The target is the ATP synthase F1 complex delta/epsilon subunit N-terminal domain-containing protein from Termititenax.

Target sequence: MKCTLVSATEQQIETEITGIFVQAVNGELGVLTGHQPLIAKLKDNSAVRLETAAPAPKIYTVGANSFLQFAGGAAVILTQSFALKVQ

Starting nanobody, numbered sequentially along the chain: QVQLVESGGGLVQAGGSLRLSCAASGSIANSLFKGWYRQAPGKQRELVAVIFLGGRLAYADSVEGRSTISSDNAKNTVYLQLSSLKPEDTAVYYCNALGPDPDNPDRRQLYWGQGTQVTVSS

This is the structural model for those sequences.
Amino acid sequence: MKCTLVSATEQQIETEITGIFVQAVNGELGVLTGHQPLIAKLKDNSAVRLETAAPAPKIYTVGANSFLQFAGGAAVILTQSFALKVQ
Amino acid sequence: QVQLVESGGGLVQAGGSLRLSCAASGSIANSLFKGWYRQAPGKQRELVAVIFLGGRLAYADSVEGRSTISSDNAKNTVYLQLSSLKPEDTAVYYCNALGPDPDNPDRRQLYWGQGTQVTVSS
């Protein structure tokens, strides 16, 4: 699946994602390919873990007013800001 | 290419209301999201409200309960109704949409308008 991260100033597209794991305000949740549509508000300054076929996931930190949408087999993360964690 | 044009900004007294419109030059009905951001002087641009694909709505904490986002797909227009306006709502309001790229149908493109000024006087 594809995950697009969008802030007020930038966009990043991550492809071939097998799972998305986020810290929603009401608890942690994971989204795999085939998950039913959802929208979740994310905790401020929280981690978004993007898993691929590779062993090391990509981890982003997202800022304030962050939301995950999963619909139509694709994910969007809207946020004030995002940054890829090195490692 | 889709162009977005905001309108409806202006000067309004505190406690007042204003309706902003964002007209698109093409269909934005199938956008993954479409919405409104704002930028006050000396501050970063911030989310105000968004419509996700499927019609689900989300609002920034600062405007929840005082704003309503809606769309009219037949008119390719997104609206933001602001009420109980405060001087801190003074900003340039921008609409955006993450919609289809007509030159690359497998891709989405982020479109931004040029903005409309809202000024709230005390």
């Amino acid at each position: 699946m594809k995950c697009t991260l969008v802030s007020a100033t930038e966009q990043q597209i991550e492809t071939e994602i097998t799972g998305i794991f986020v810290q929603a305000v009401n608890g942690e949740l994971g989204v795999l390919t085939g998950h039913q549509p959802l929208i979740a508000k994310l905790k401020d300054n929280s981690a978004v873990r993007l898993e691929t076929a590779a062993p090391a996931p990509k981890i982003y930190t997202v800022g304030a007013n962050s939301f995950l949408q999963f619909a139509g087999g694709a994910a969007v993360i809207l946020t004030q800001s995002f940054a890829l964690k090195v490692q | 290419q889709v162009q977005l044009v905001e309108s409806g900004g202006g000067l309004v007294q505190a406690g007042g209301s204003l309706r902003l419109s964002c007209a698109a030059s093409g269909s934005i009905a199938n956008s993954l999201f479409k919405g409104w951001y704002r930028q006050a002087p000396g501050k970063q641009r911030e989310l105000v409200a968004v419509i996700f694909l499927g019609g689900r709505l989300a609002y920034a904490d600062s405007v929840e309960g005082r704003s309503t986002i809606s769309s009219d797909n037949a008119k390719n227009t997104v609206y933001l109704q602001l009420s109980s306006l405060k001087p801190e709502d003074t900003a340039v309001y921008y609409c955006n949409a993450l919609g289809p790229d007509p030159d690359n149908p497998d891709r989405r493109q982020l479109y931004w308008g040029q903005g409309t000024q809202v000024t709230v006087s005390s």

All structures and binding effects described here are predicted by computation, and none has been measured.

In trial 1, F52L is predicted to make binding weaker. The binder's Phe52, in CDR2, lies against target Ile39, Phe67, Gln69 and Leu78. Leucine still reaches Ile39 and Gln69 but loses Phe67 and Leu78, which suggests that a broad aromatic ring covers this mostly hydrophobic patch better than a smaller aliphatic side chain. The starting design remains the current lead.

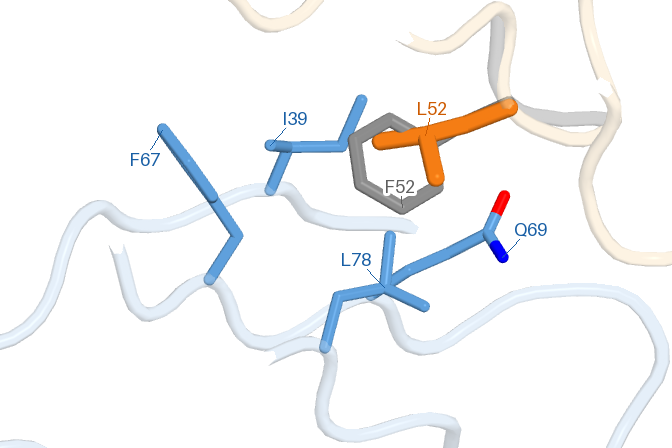
F52L beside target Ile39, Phe67, Gln69 and Leu78, with the old side chain in gray, the new one in orange and target residues in blue. Each close-up shows one of several predicted models, with close polar atoms joined by dashes; the description keeps to bonds found in a majority of the models.

Incorporating L32Y in trial 2 is expected to boost affinity. In CDR1, tyrosine keeps leucine's contact with target Val76 but gives up a backbone hydrogen bond to target Gln69, which the binder's Leu53 now supplies. In CDR3, Pro105 gains a backbone hydrogen bond and Asp106 a salt bridge, both to target Lys2, while the binder's Leu110 eases off target Val6. The benefit may therefore come from a reseating of the loops around the larger ring. L32Y is carried forward.

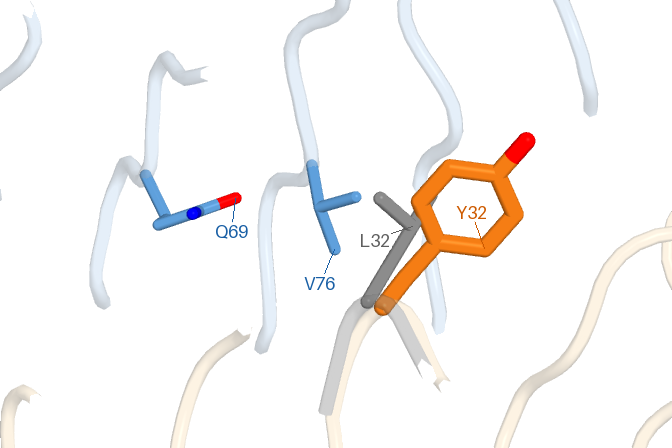
L32Y with target Gln69 and Val76.

Trial 3 is L53I: predicted binding holds about steady versus the current lead. This CDR2 residue bonds to target Gln69 through its backbone, which isoleucine can do as readily as leucine. A new contact between binder Arg108 and target Thr4 brings no clear benefit, and Leu53 stays.

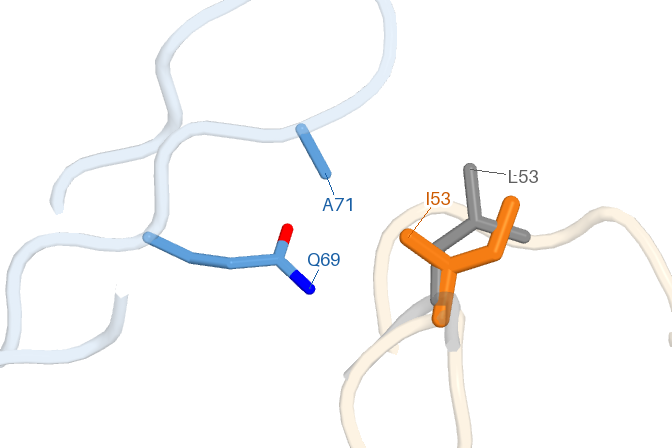
L53I with target Gln69 and Ala71.

In trial 4, F52L and D106N together make modelled binding much weaker. Leucine at binder position 52 again loses target Phe67 and Leu78. In CDR3, neutral asparagine turns the salt bridge with target Lys2 into a hydrogen bond. New hydrogen bonds from the binder's Tyr32 backbone and Arg108, to target Gln69 and Thr4 respectively, do not compensate. Removing the charge may add to the cost, but D106N is not tested alone. Neither change is kept.

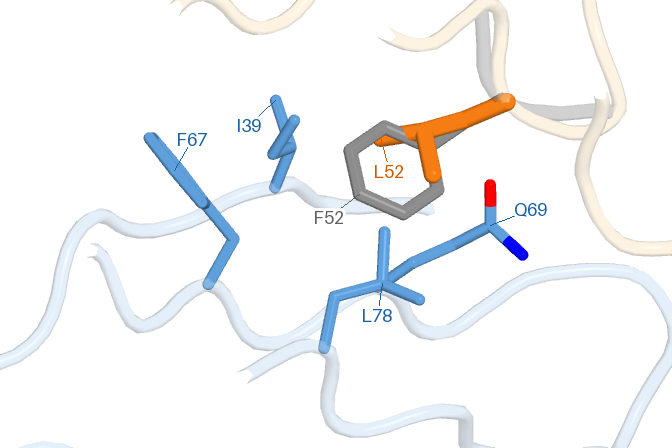
F52L with target Ile39, Phe67, Gln69 and Leu78.

Incorporating F52N in trial 5 is predicted to reduce affinity sharply. The variant cannot be placed reliably on the target, so its contacts are unknown. A small polar amide is probably a poor substitute for a ring resting on target Ile39, Phe67 and Leu78. The change is dropped.

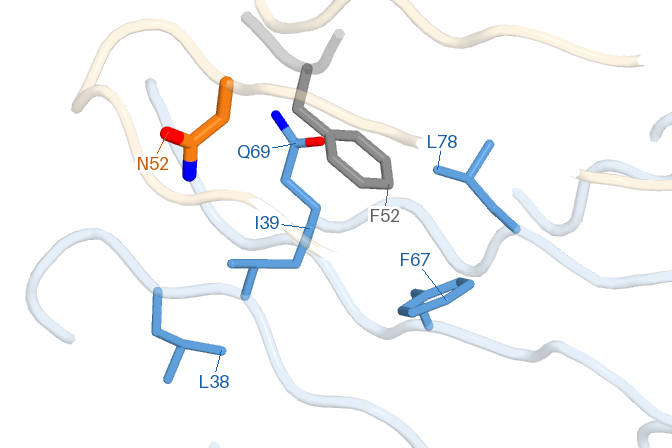
F52N with target Leu38, Ile39, Phe67, Gln69 and Leu78.

Trial 6 is F33I: computed binding stays roughly level with the current lead. Phe33, in CDR1, touches target Val6, Val76 and Leu78, whereas isoleucine keeps only Val76. Among other shifts, binder Arg108 moves away from target Lys2 and Ile13 and onto Val76, which binder Tyr32 leaves. A smaller hydrophobic side chain seems tolerable here, but it offers no advantage, and Phe33 is retained.

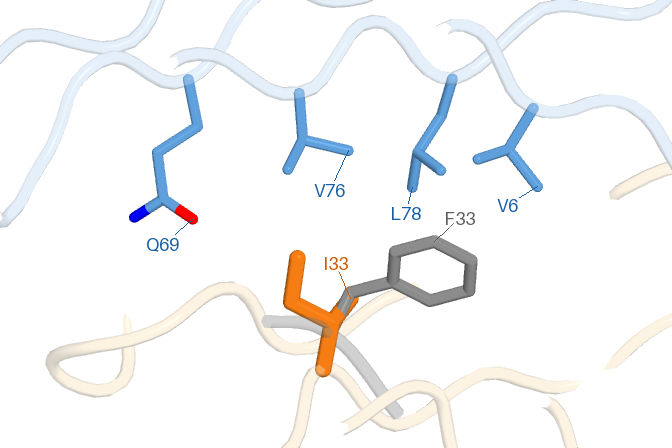
F33I with target Val6, Gln69, Val76 and Leu78.

In trial 7, F52S makes predicted binding far weaker. No trustworthy structure of the complex emerges, so the explanation rests on chemistry. Serine is short and polar, and would probably leave bare the target's hydrophobic patch around Phe67 and Leu78. The binder keeps Phe52.

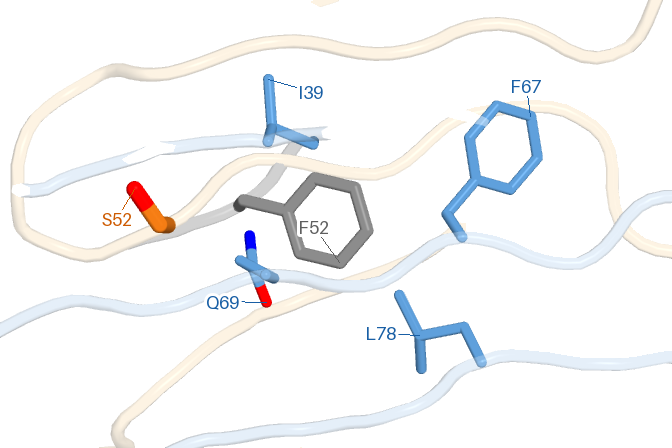
F52S with target Ile39, Phe67, Gln69 and Leu78.

Incorporating V50L and L57Y in trial 8 is expected to reduce affinity greatly. Both lie in CDR2. Leucine at 50 meets target Leu78 as valine does, while tyrosine at 57 lacks even leucine's glancing contact with target Ile39. Binder Asp61 loses its backbone hydrogen bond to target Asn65, though binder Leu98 and Arg108 gain contacts with target Val76 and Thr4. These shifts do not readily explain so large a loss, and neither change can be singled out. Both are discarded.

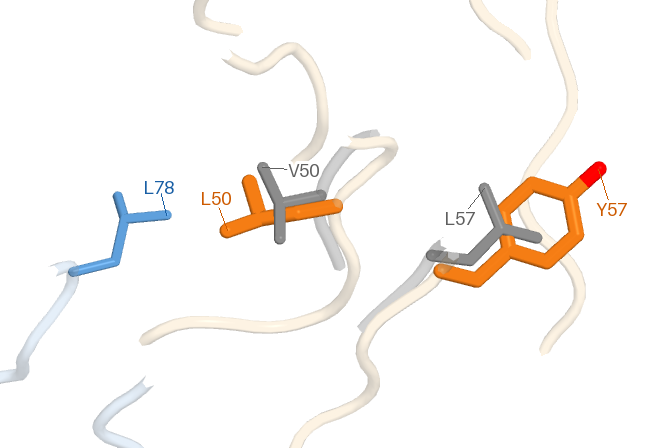
V50L and L57Y with target Leu78.

Trial 9 is L53H: modelled binding is essentially unchanged from the current lead. Histidine preserves the backbone hydrogen bond to target Gln69. Since leucine, isoleucine and histidine fare alike, the main chain appears to do the work at this binder position. Leu53 remains.

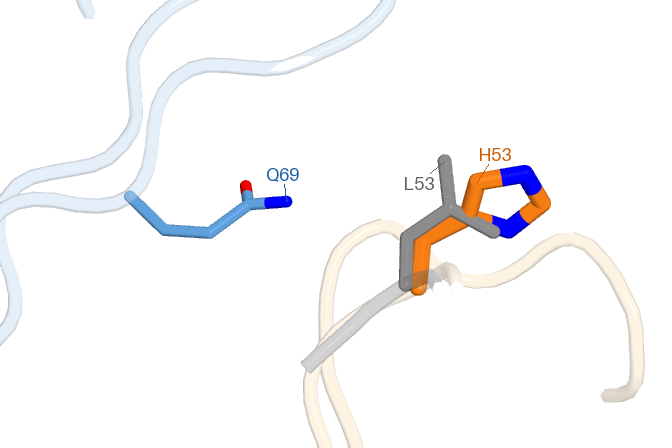
L53H with target Gln69.

In trial 10, R108H makes little difference to predicted binding. Arg108, in CDR3, rests on target Ile13 and forms a backbone hydrogen bond to target Gln11, but it also brings positive charge near target Lys2. Histidine makes no lasting contact, and the bonds from binder Pro105 and Asp106 to Lys2 disappear. In return, binder Tyr32 bonds to target Gln69, and binder Leu98 and Leu110 meet target Val76 and Val6. These gains, with the relief of repulsion, plausibly offset the losses. The change is not adopted.

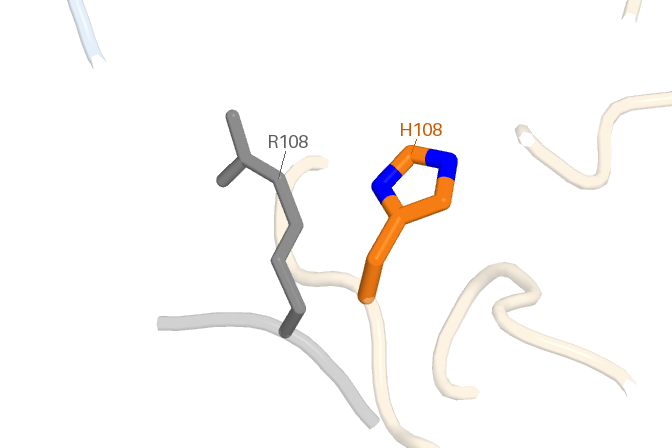
R108H, with the old binder superimposed on the new pose and no target residue near enough to draw.

Incorporating L110Q in trial 11 is predicted to boost affinity. Leu110, in CDR3, only grazes target Val6 and Gln11, whereas glutamine forms a hydrogen bond to the backbone of target Ser7. Binder Leu98 also settles against Val6. Trading an underused hydrophobic group for a polar one with a partner probably helps, even though binder Asp61 now sits near the like charge of target Asp44. L110Q joins L32Y in the current lead.

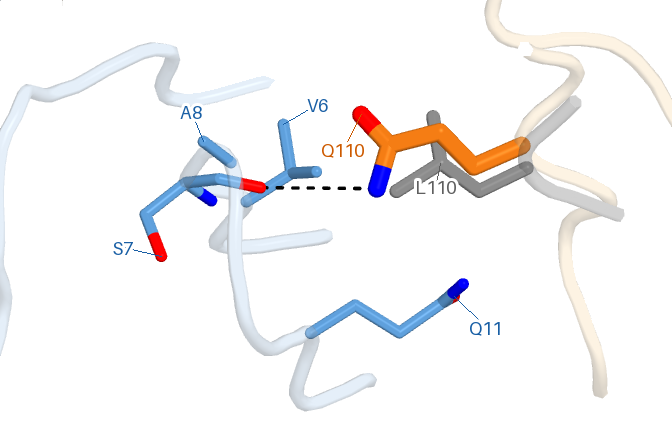
L110Q with target Val6, Ser7, Ala8 and Gln11.

Trial 12 is L98S: computed binding deteriorates versus the current lead. Leu98, in CDR3, covers target Val6, while serine finds no stable partner. Binder Tyr32 also loses target Val76, and binder Pro105 and Asp106 release target Lys2. The leucine may both bury hydrophobic surface and brace the neighbouring loops, and it stays.

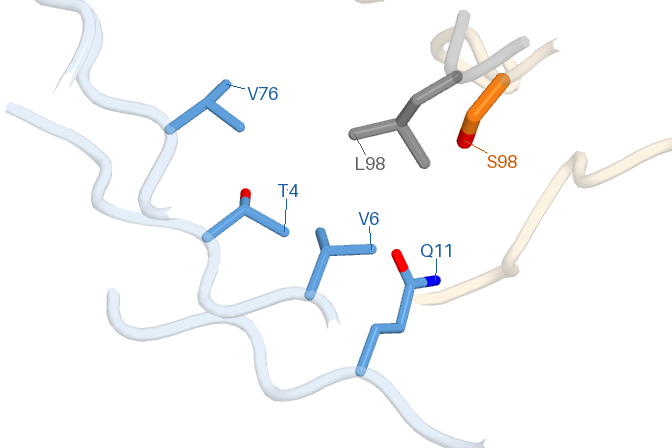
L98S with target Thr4, Val6, Gln11 and Val76.

In trial 13, F52M and R56S together make predicted binding weaker. Methionine keeps target Ile39, Gln69 and Leu78 but misses Phe67. Serine at 56, also in CDR2, touches Ile39 as arginine does. The lost contact between aromatic rings is a plausible cause, although the effects of the two changes cannot be separated. Neither is carried forward.

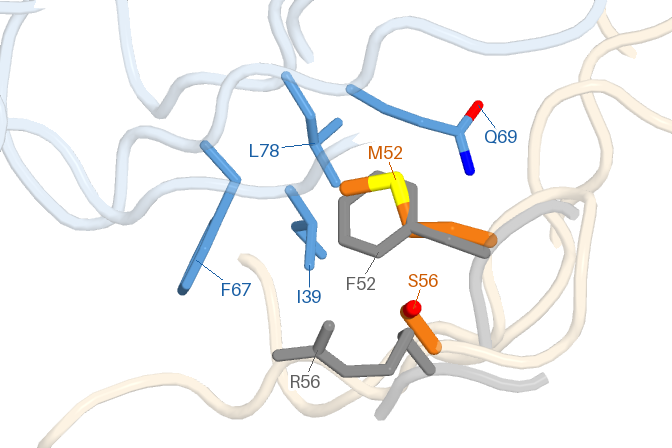
F52M and R56S with target Ile39, Phe67, Gln69 and Leu78.

Incorporating F52I in trial 14 is expected to reduce affinity steeply. Like leucine, isoleucine holds target Ile39 and Gln69 and loses Phe67 and Leu78, so hydrophobicity alone seems insufficient. The contacts do not explain why the penalty is larger than with leucine, though branching close to the backbone may fit less well. The binder's Phe52 stays.

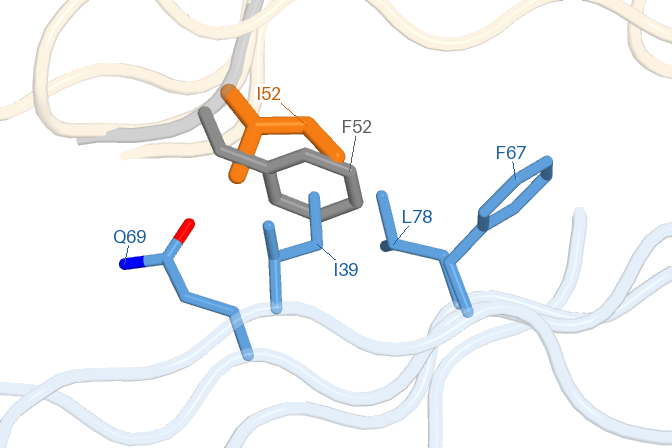
F52I with target Ile39, Phe67, Gln69 and Leu78.

Trial 15 pairs A58E with R108K: predicted binding improves over the current lead. In CDR2, glutamate maintains alanine's contact with target Phe67. In CDR3, lysine keeps the contact with target Thr4 and the backbone hydrogen bond to Gln11 that arginine makes in the current lead. It adds a hydrogen bond to Thr4 and reaches target Val76, leaving target Ile13 to binder Arg107. Binder Arg56 gains a hydrogen bond to the backbone of target Ile39, while binder Pro105 loses its bond to target Lys2. A closer fit along the target's strands may account for the gain, but neither change can be credited alone. Both are kept.

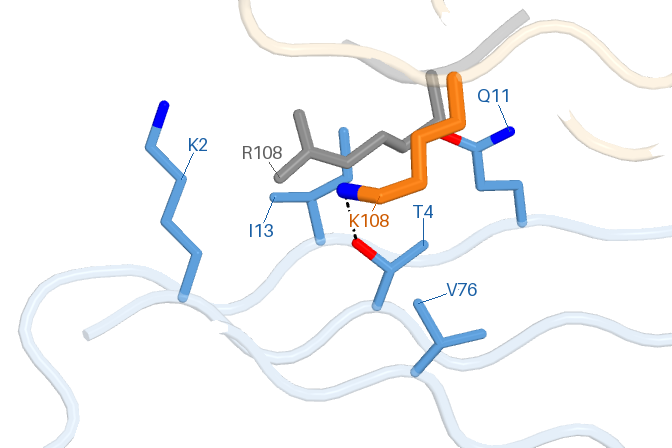
R108K with target Lys2, Thr4, Gln11, Ile13 and Val76.

In trial 16, F33E makes modelled binding much weaker. In the current lead, binder Phe33 lies against target Val76 and Leu78, and with glutamate there is no dependable binding pose. Since isoleucine is tolerated here, the likely problem is the cost of burying a charge against hydrophobic side chains. The change is rejected.

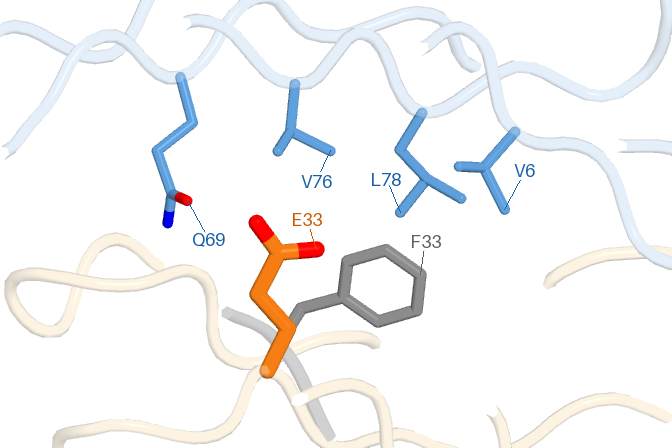
F33E, with the variant superimposed on the earlier design's pose, beside target Val6, Gln69, Val76 and Leu78.

The best design overall comes from trial 15 and carries L32Y, A58E, R108K and L110Q. Its interface is modelled with confidence, and it is predicted to bind far better than the starting nanobody.

Final sequence: QVQLVESGGGLVQAGGSLRLSCAASGSIANSYFKGWYRQAPGKQRELVAVIFLGGRLEYADSVEGRSTISSDNAKNTVYLQLSSLKPEDTAVYYCNALGPDPDNPDRKQQYWGQGTQVTVSS

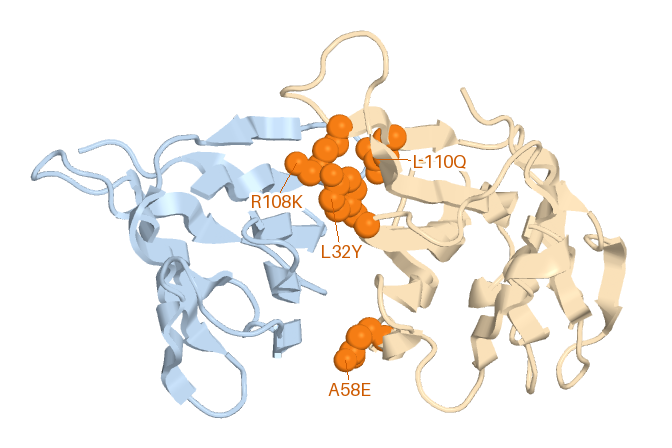
The whole final complex, with the target in pale blue, the binder in pale orange and the side chains that differ from the start as orange spheres.

Against this target, the predictions favor a binder that covers the hydrophobic faces of the strands and adds polar contacts around them. The clearest preference is for phenylalanine at binder position 52, spanning target Ile39, Phe67, Gln69 and Leu78. A hydrophobic residue at 33, tyrosine at 32 and leucine at 98 suit the surface around target Val6 and Val76. Binder position 53 accepts varied side chains, while framework residues Tyr37, Arg45 and Trp112 meet target Ala8 and binder Asp61 pairs with target Lys41.

Among polar residues, the predictions favor glutamine at binder position 110, bonding to the backbone of target Ser7, and lysine at 108 in combination with glutamate at 58. They argue against aliphatic or small polar replacements at 52, a negative charge at 33, serine at 98, and the bulkier pairing of leucine at 50 with tyrosine at 57.